The target is protein B9Q02_03930 from Candidatus Marsarchaeota group 1.

Target sequence: MLVVLDALHEITEKQGALLVEFARNVVYAKLEGFELKQKPELNAKGLGAFVTISKNGELRGCMGFVRSKLDLVETVRLASLAAAFEDPRFPPLTKDEFSQVKFELTLLGEPRLLSEFELKNPERHIVIGRDGLLIERGLNAGVLLPQVAVEYQLDATRFLDLTCVKAGLPRGCWKSKGTKVYVFSAKIFEEPS

Starting binder: MKKEVKIFEDDDQRVIIRRTTFPNGWIINRIKIEFDGSTLPMESVIRVKPGGEIDLIDMYIRR

Structure prediction before any mutation:
């Protein structure tokens, strides 16, 4: 197999910063009831995107798309609105809160499906600290970023197990027929403090 | 609107899935994971299109 560089590697720190600023501005425009006309000039397509909003160091909303065929800017716009207003774990973000929140953007490269052969030797095919995991089965899915495995000191098998649990699946479910396991790369962009 | 709850237990954890199916066929799954009988804040949200494709999902693992 040829090594395929995805569009994620082409996103610069400056472009990422502009996208995070854009995510904030989308939410601001929605709260204030006006049309946001200014957006980053960027032609990337096909990247997943997640917006995370925190308040006082705690999760306030996080939603996104593991895959998208849209322009990246549009994917970020949709993820931003979802994180602020469509995360059912929280009430919609309010104007009063807006100055107290911090935005974070996570861009995902195209997820790659692992084969049954690869999953028989997960330590050889999941690189801790490099790879994120997406696990899907039926109506269940879960996504964990590469740094989670480092933070929790997990090997590949434990990372798979934790990702199953995140998806609402039993540990070991990644071995079962009907469960799809993907690896992906990610880049994270935060607002300045 | 149809609401379903499924609970299963593993060695040291309990997983609660609350599934809401809306009249238009969209589904929201909320998944709460408890460890050792206490609630640790690992909650997941998945929005599913009519027909079963995963649409929107969270990624946060709560500290």
């Amino acid at each position: 197999m040829l090594v395929v560089l995805d569009a994620l590697h082409e996103i610069t720190e400056k472009q990422g910063a502009l996208l995070v600023e854009f995510a904030r501005n989308v939410v601001y425009a929605k709260l204030e009831g006006f049309e946001l006309k200014q957006k980053p000039e960027l032609n990337a397509k096909g990247l997943g995107a997640f917006v995370t909003i925190s308040k006082n160091g705690e999760l306030r909303g996080c939603m996104g798309f593991v895959r998208s065929k849209l322009d990246l800017v549009e994917t970020v716009r949709l993820a931003s609105l979802a994180a602020a207003f469509e995360d059912p774990r929280f009430p919609p973000l309010t104007k009063d809160e807006f100055s107290q929140v911090k935005f974070e953007l996570t861009l995902l490269g195209e997820p790659r499906l692992l084969s049954e052969f690869e999953l028989k030797n997960p330590e050889r095919h999941i690189v801790i600290g490099r790879d994120g995991l997406l696990i899907e089965r039926g109506l269940n899915a879960g996504v964990l970023l590469p740094q989670v495995a480092v933070e929790y000191q997990l090997d590949a098998t434990r990372f798979l197990d934790l990702t199953c649990v995140k998806a609402g699946l039993p540990r070991g479910c990644w071995k079962s027929k009907g469960t799809k396991v993907y690896v992906f790369s990610a880049k994270i962009f935060e607002e300045p403090s | 609107m149809k609401k379903e709850v499924k609970i299963f237990e593993d060695d040291d954890q309990r997983v609660i899935i609350r599934r809401t199916t809306f009249p238009n066929g969209w589904i929201i799954n909320r998944i709460k994971i408890e460890f050792d009988g206490s609630t640790l804040p690992m909650e997941s949200v998945i929005r599913v299109k009519p027909g079963g494709e995963i649409d929107l999902i969270d990624m946060y693992i709560r500290r």

All structures here are computer models, and every binding outcome is predicted from them rather than measured.

What does I57Q do to the starting binder?

Prediction: It is severely damaging. In the binder's fifth strand, I57 rests against target F50, A141 and V143 and pairs backbone to backbone with G64. The mutant cannot be placed reliably, but a polar amide probably suits this greasy patch poorly.

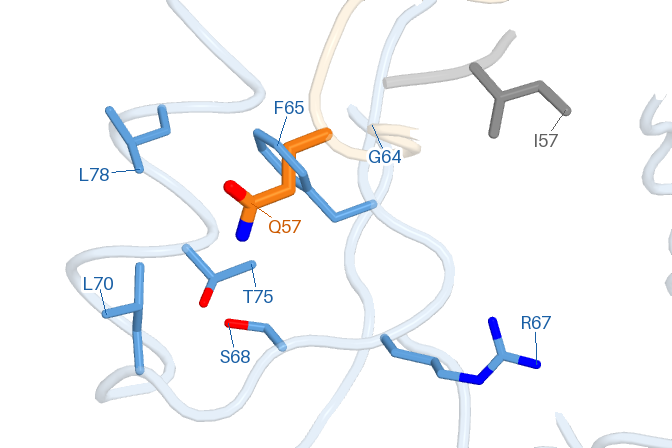
I57Q, overlaid on the earlier pose near target G64, F65 and L78, with the old side chain gray, the new one orange and target residues blue. The close-ups each come from a single predicted structure, whose polar contacts are dashed; the text goes by what most predictions agree on, which may be fewer bonds.

How does the binder respond to S44Y?

Prediction: The substitution is highly damaging. S44, in the fourth strand, sits against target K166 and hydrogen-bonds to it, including to its backbone. With tyrosine there is no dependable binding mode, perhaps because the ring needs more room than serine occupies.

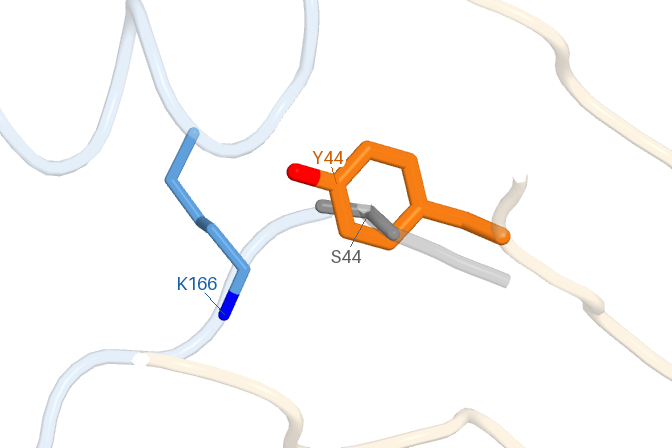
S44Y beside target K166.

What follows from D11S, in a binder loop?

Prediction: It is tolerated, with no real change. D11 only grazes target R171, and serine makes no lasting contact, so this charge seems dispensable. The starting design remains the incumbent, the best so far.

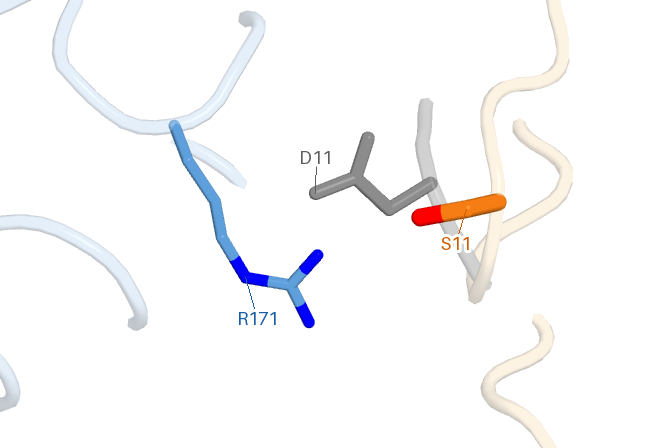
D11S with target R171.

What about R62E, near the binder's C-terminus?

Prediction: This charge reversal is advantageous. R62 hardly reaches target Y152, whereas E62 hydrogen-bonds to it through the binder's backbone, and binder D58 gains contact with target C62. Since the new bond does not use the acid group, the benefit may come from shedding arginine and letting the tail settle. The mutant becomes the incumbent.

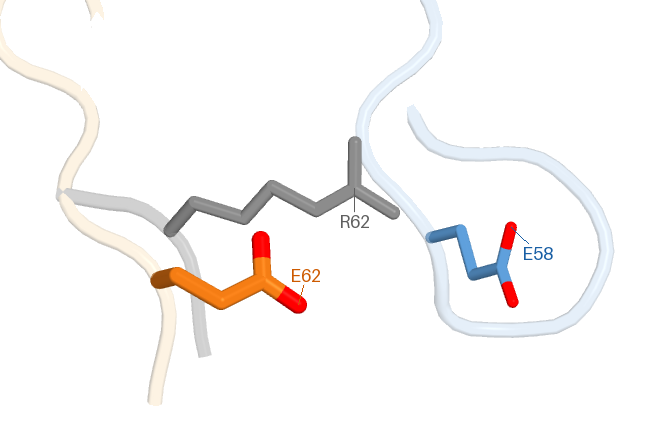
R62E with target E58.

How does M59V compare with the new incumbent?

Prediction: It is damaging. In the binder's final loop, M59 lies against target F50, T106, V143 and L145. Valine loses T106, and binder E43 and S44 each lose a hydrogen bond to target K166. The shorter side chain probably underfills the pocket.

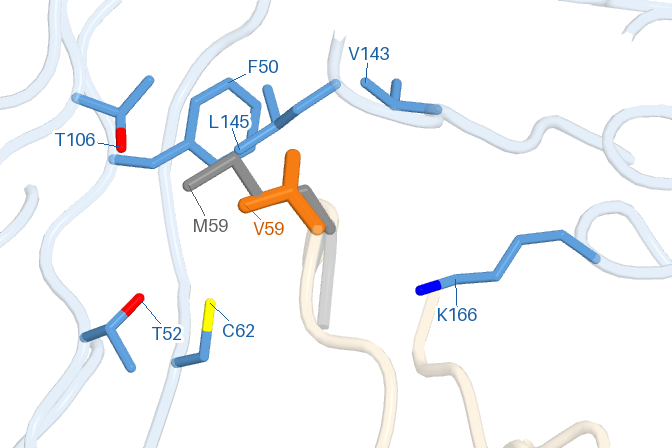
M59V among target F50, T106, V143 and L145.

What happens when S44P, R47Q and Y60R come together?

Prediction: The combination is severely damaging. In the incumbent, S44 bonds to target K166, R47 forms a salt bridge with target E86, and Y60 lies on target L59 and C62. Proline can disrupt a strand, glutamine lacks the charge, and arginine replaces an aromatic ring. No trustworthy pose emerges, and the blame cannot be apportioned.

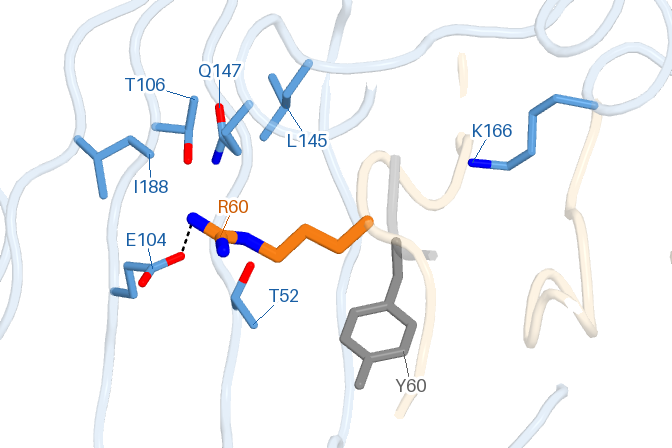
Y60R near target T52, E104, T106 and Q147.

And the combination of I28W, S44Q and D55Y?

Prediction: Heavy damage results. Q44 hydrogen-bonds to the backbone of target A141, V143 and K166, and Y55 leans on target F65, which D55 only brushed. W28 loses isoleucine's faint touch on target P88. Meanwhile, binder E43 gives up its backbone bonds to target R89 and K166. The larger residues may displace the fourth strand, though none is tested alone.

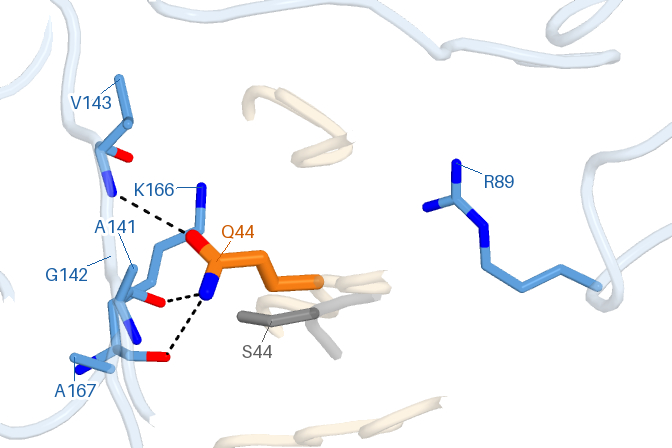
S44Q with target A141, V143 and K166.

What is the effect of L56M, in the fifth strand?

Prediction: The change is advantageous. Methionine keeps leucine's contacts with target M63, G64, F65 and A82 and also reaches L78. Binder I28 and I57 gain contact with target P88 and V66, respectively. A longer, flexible nonpolar chain seems to fit this hollow better, and the mutant takes over as incumbent.

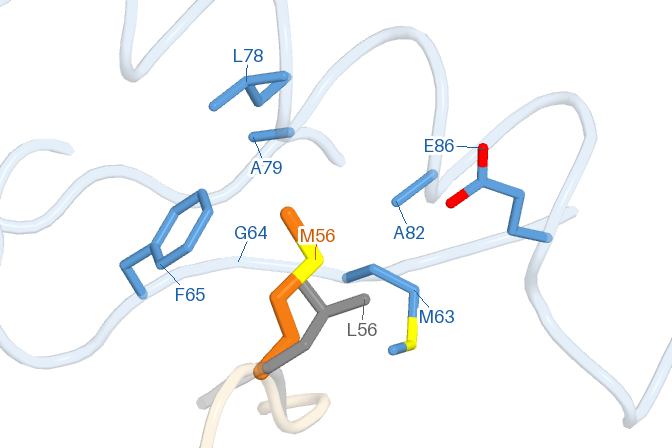
L56M among target M63, F65, L78 and A82.

How does E62I fare?

Prediction: It is tolerated, leaving the design about level. Isoleucine trades the backbone bond to target Y152 for packing against Q147, V148 and E151, while binder E43 and Y60 lose backbone bonds to target K166. Gains and losses may cancel, and an acid appears unnecessary here. The incumbent keeps E62.

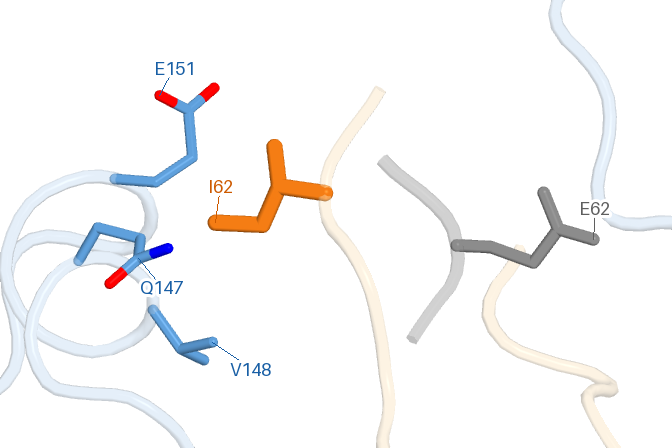
E62I by target Q147, V148 and E151, with the old binder overlaid on the new pose.

What comes of V48L, D55N and M59I together?

Prediction: The set is advantageous. L48 settles against target L139, which valine scarcely reached. N55, like the aspartate, only skims target G64 and F65. I59 retains methionine's four partners, including target T106, which V59 missed. Elsewhere, binder R19 gains hydrogen bonds to target L139 and N140, while binder N29 loses its bond to L139. No single substitution can be credited, and all three enter the incumbent.

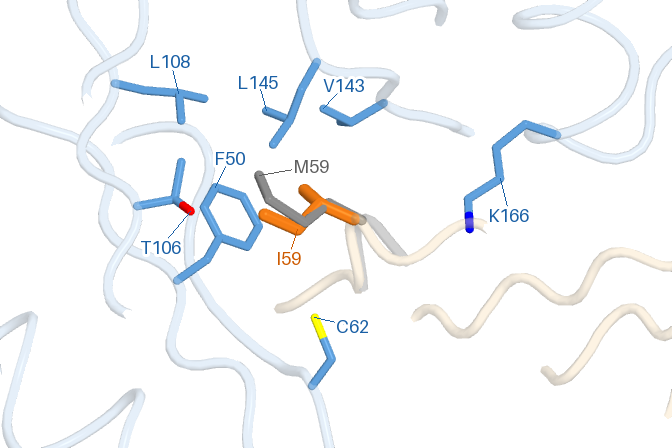
M59I among target F50, T106, V143 and L145.

Where do Q13N, R30D and E43K leave the design?

Prediction: Together they are very damaging. The shorter N13 still touches target R171 but loses glutamine's hydrogen bond. D30 gives up a marginal contact with target R89. K43 replaces a salt bridge to R89 with a positive charge lying against it. Repulsion is a plausible contributor, though its share is unknown.

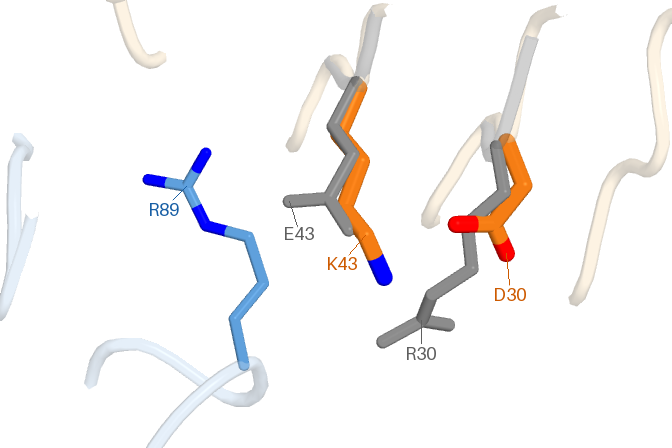
E43K and R30D around target R89.

What do F8V, I31T and I59K do as a group?

Prediction: They prove severely damaging. V8 loses the ring's contact with target P170. T31 gains a bond to the backbone of target K166 but leaves V165. K59 forms a salt bridge with target E104 while abandoning T106 and V143. The new polar bonds apparently fail to repay the lost packing.

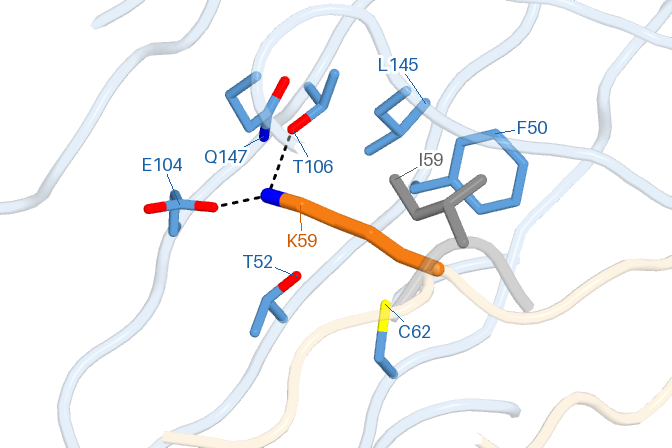
I59K near target F50, E104, T106 and L145.

How does the mutant with E43K, I46Q and I61T perform?

Prediction: This trio is damaging. K43 again forfeits the salt bridge to target R89. Q46 exchanges packing on target N140 and A141 for bonds to the backbone of L139 and A141. T61 keeps target V148 and Y152 but loses L144. Weaker nonpolar contact and the charge reversal could both contribute.

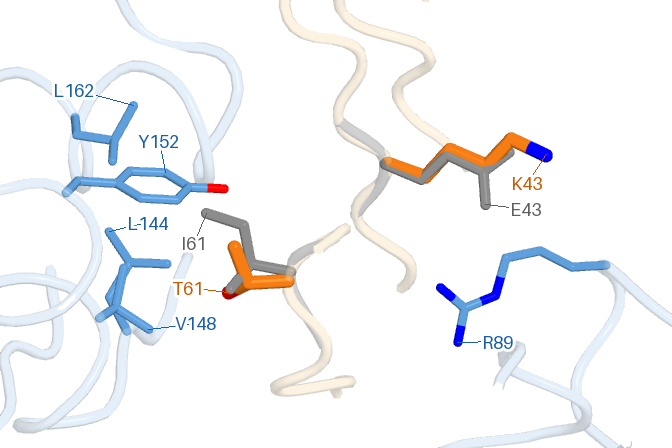
I61T and E43K with target R89, L144, V148 and Y152.

What does F8Y do in the first strand?

Prediction: It is tolerated and makes little difference. Either ring rests on target P170, and the hydroxyl adds no evident contact. The incumbent retains F8.

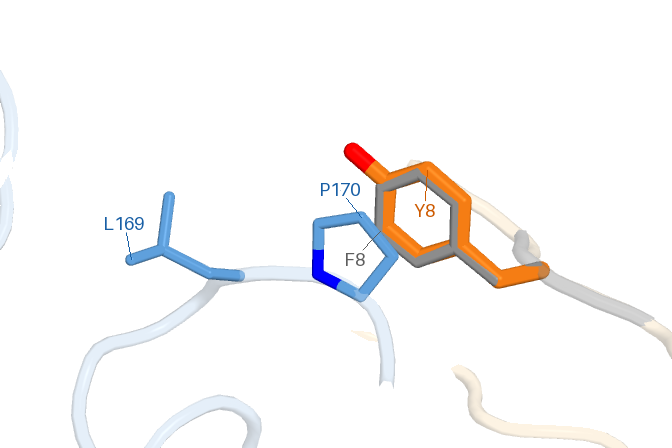
F8Y beside target L169 and P170.

What is the result of I57T?

Prediction: The damage is large. I57 fits against target F50, A141, G142 and V143, whereas threonine only grazes the site and loses the backbone pairing with target G64. Binder E43 also loses its bond to target K166. Threonine is branched like isoleucine but smaller and polar, so, as with glutamine, the missing hydrophobic fit is the likely cause.

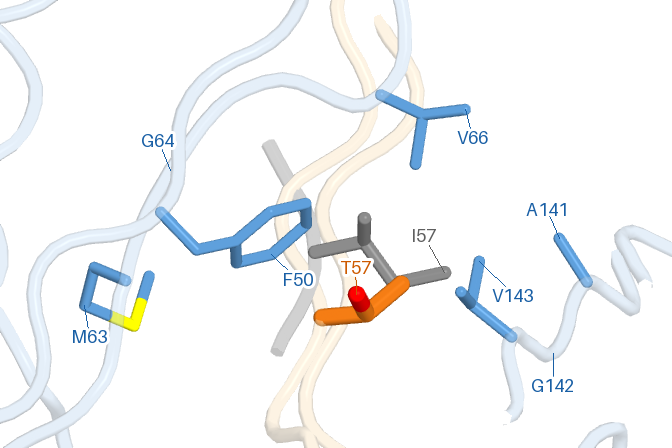
I57T among target F50, G64, A141 and V143.

The best design carries V48L, D55N, L56M, M59I and R62E. It has a confidently modelled interface and is predicted to bind far better than the start.

Final binder: MKKEVKIFEDDDQRVIIRRTTFPNGWIINRIKIEFDGSTLPMESVIRLKPGGEINMIDIYIER

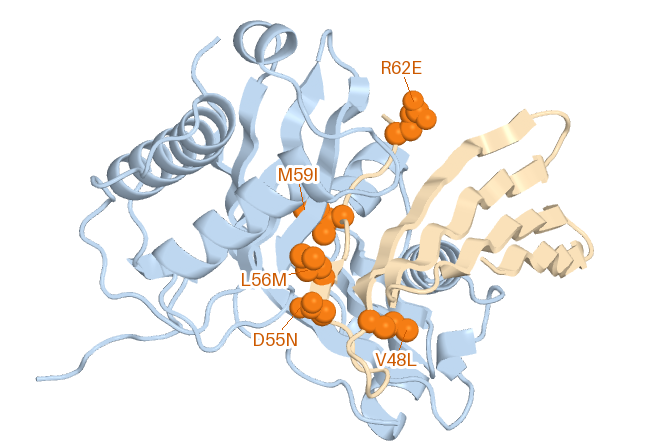
The final complex, with the target pale blue, the binder pale orange and side chains that differ from the start as orange spheres.

The predictions favor a hydrophobic core on the binder's fifth strand and the loop after it. Position 56 does better with methionine than leucine beside target M63, F65 and A82. Position 57 favors isoleucine against target F50, A141 and V143, with its backbone paired to G64. Position 59 suits methionine or isoleucine, both long enough to reach target T106. Evidence from combined substitutions also supports nonpolar residues at 31, 46, 48 and 61.

Around that core, the models favor a small serine at binder position 44 against target K166 and an acid at 43 facing target R89, although the acid is never tested alone. Binder D58 bridges both of those target residues throughout the start and final models, while D10 and D12 pair with target R171. There is latitude for serine at binder position 11, either aromatic ring at 8, and glutamate or isoleucine at 62.

The predictions argue against polar residues at 57, valine at 59, bulk at 44 and, more tentatively, lysine at 43. They also disfavor the mutants that buy new hydrogen bonds or salt bridges at the expense of nonpolar packing.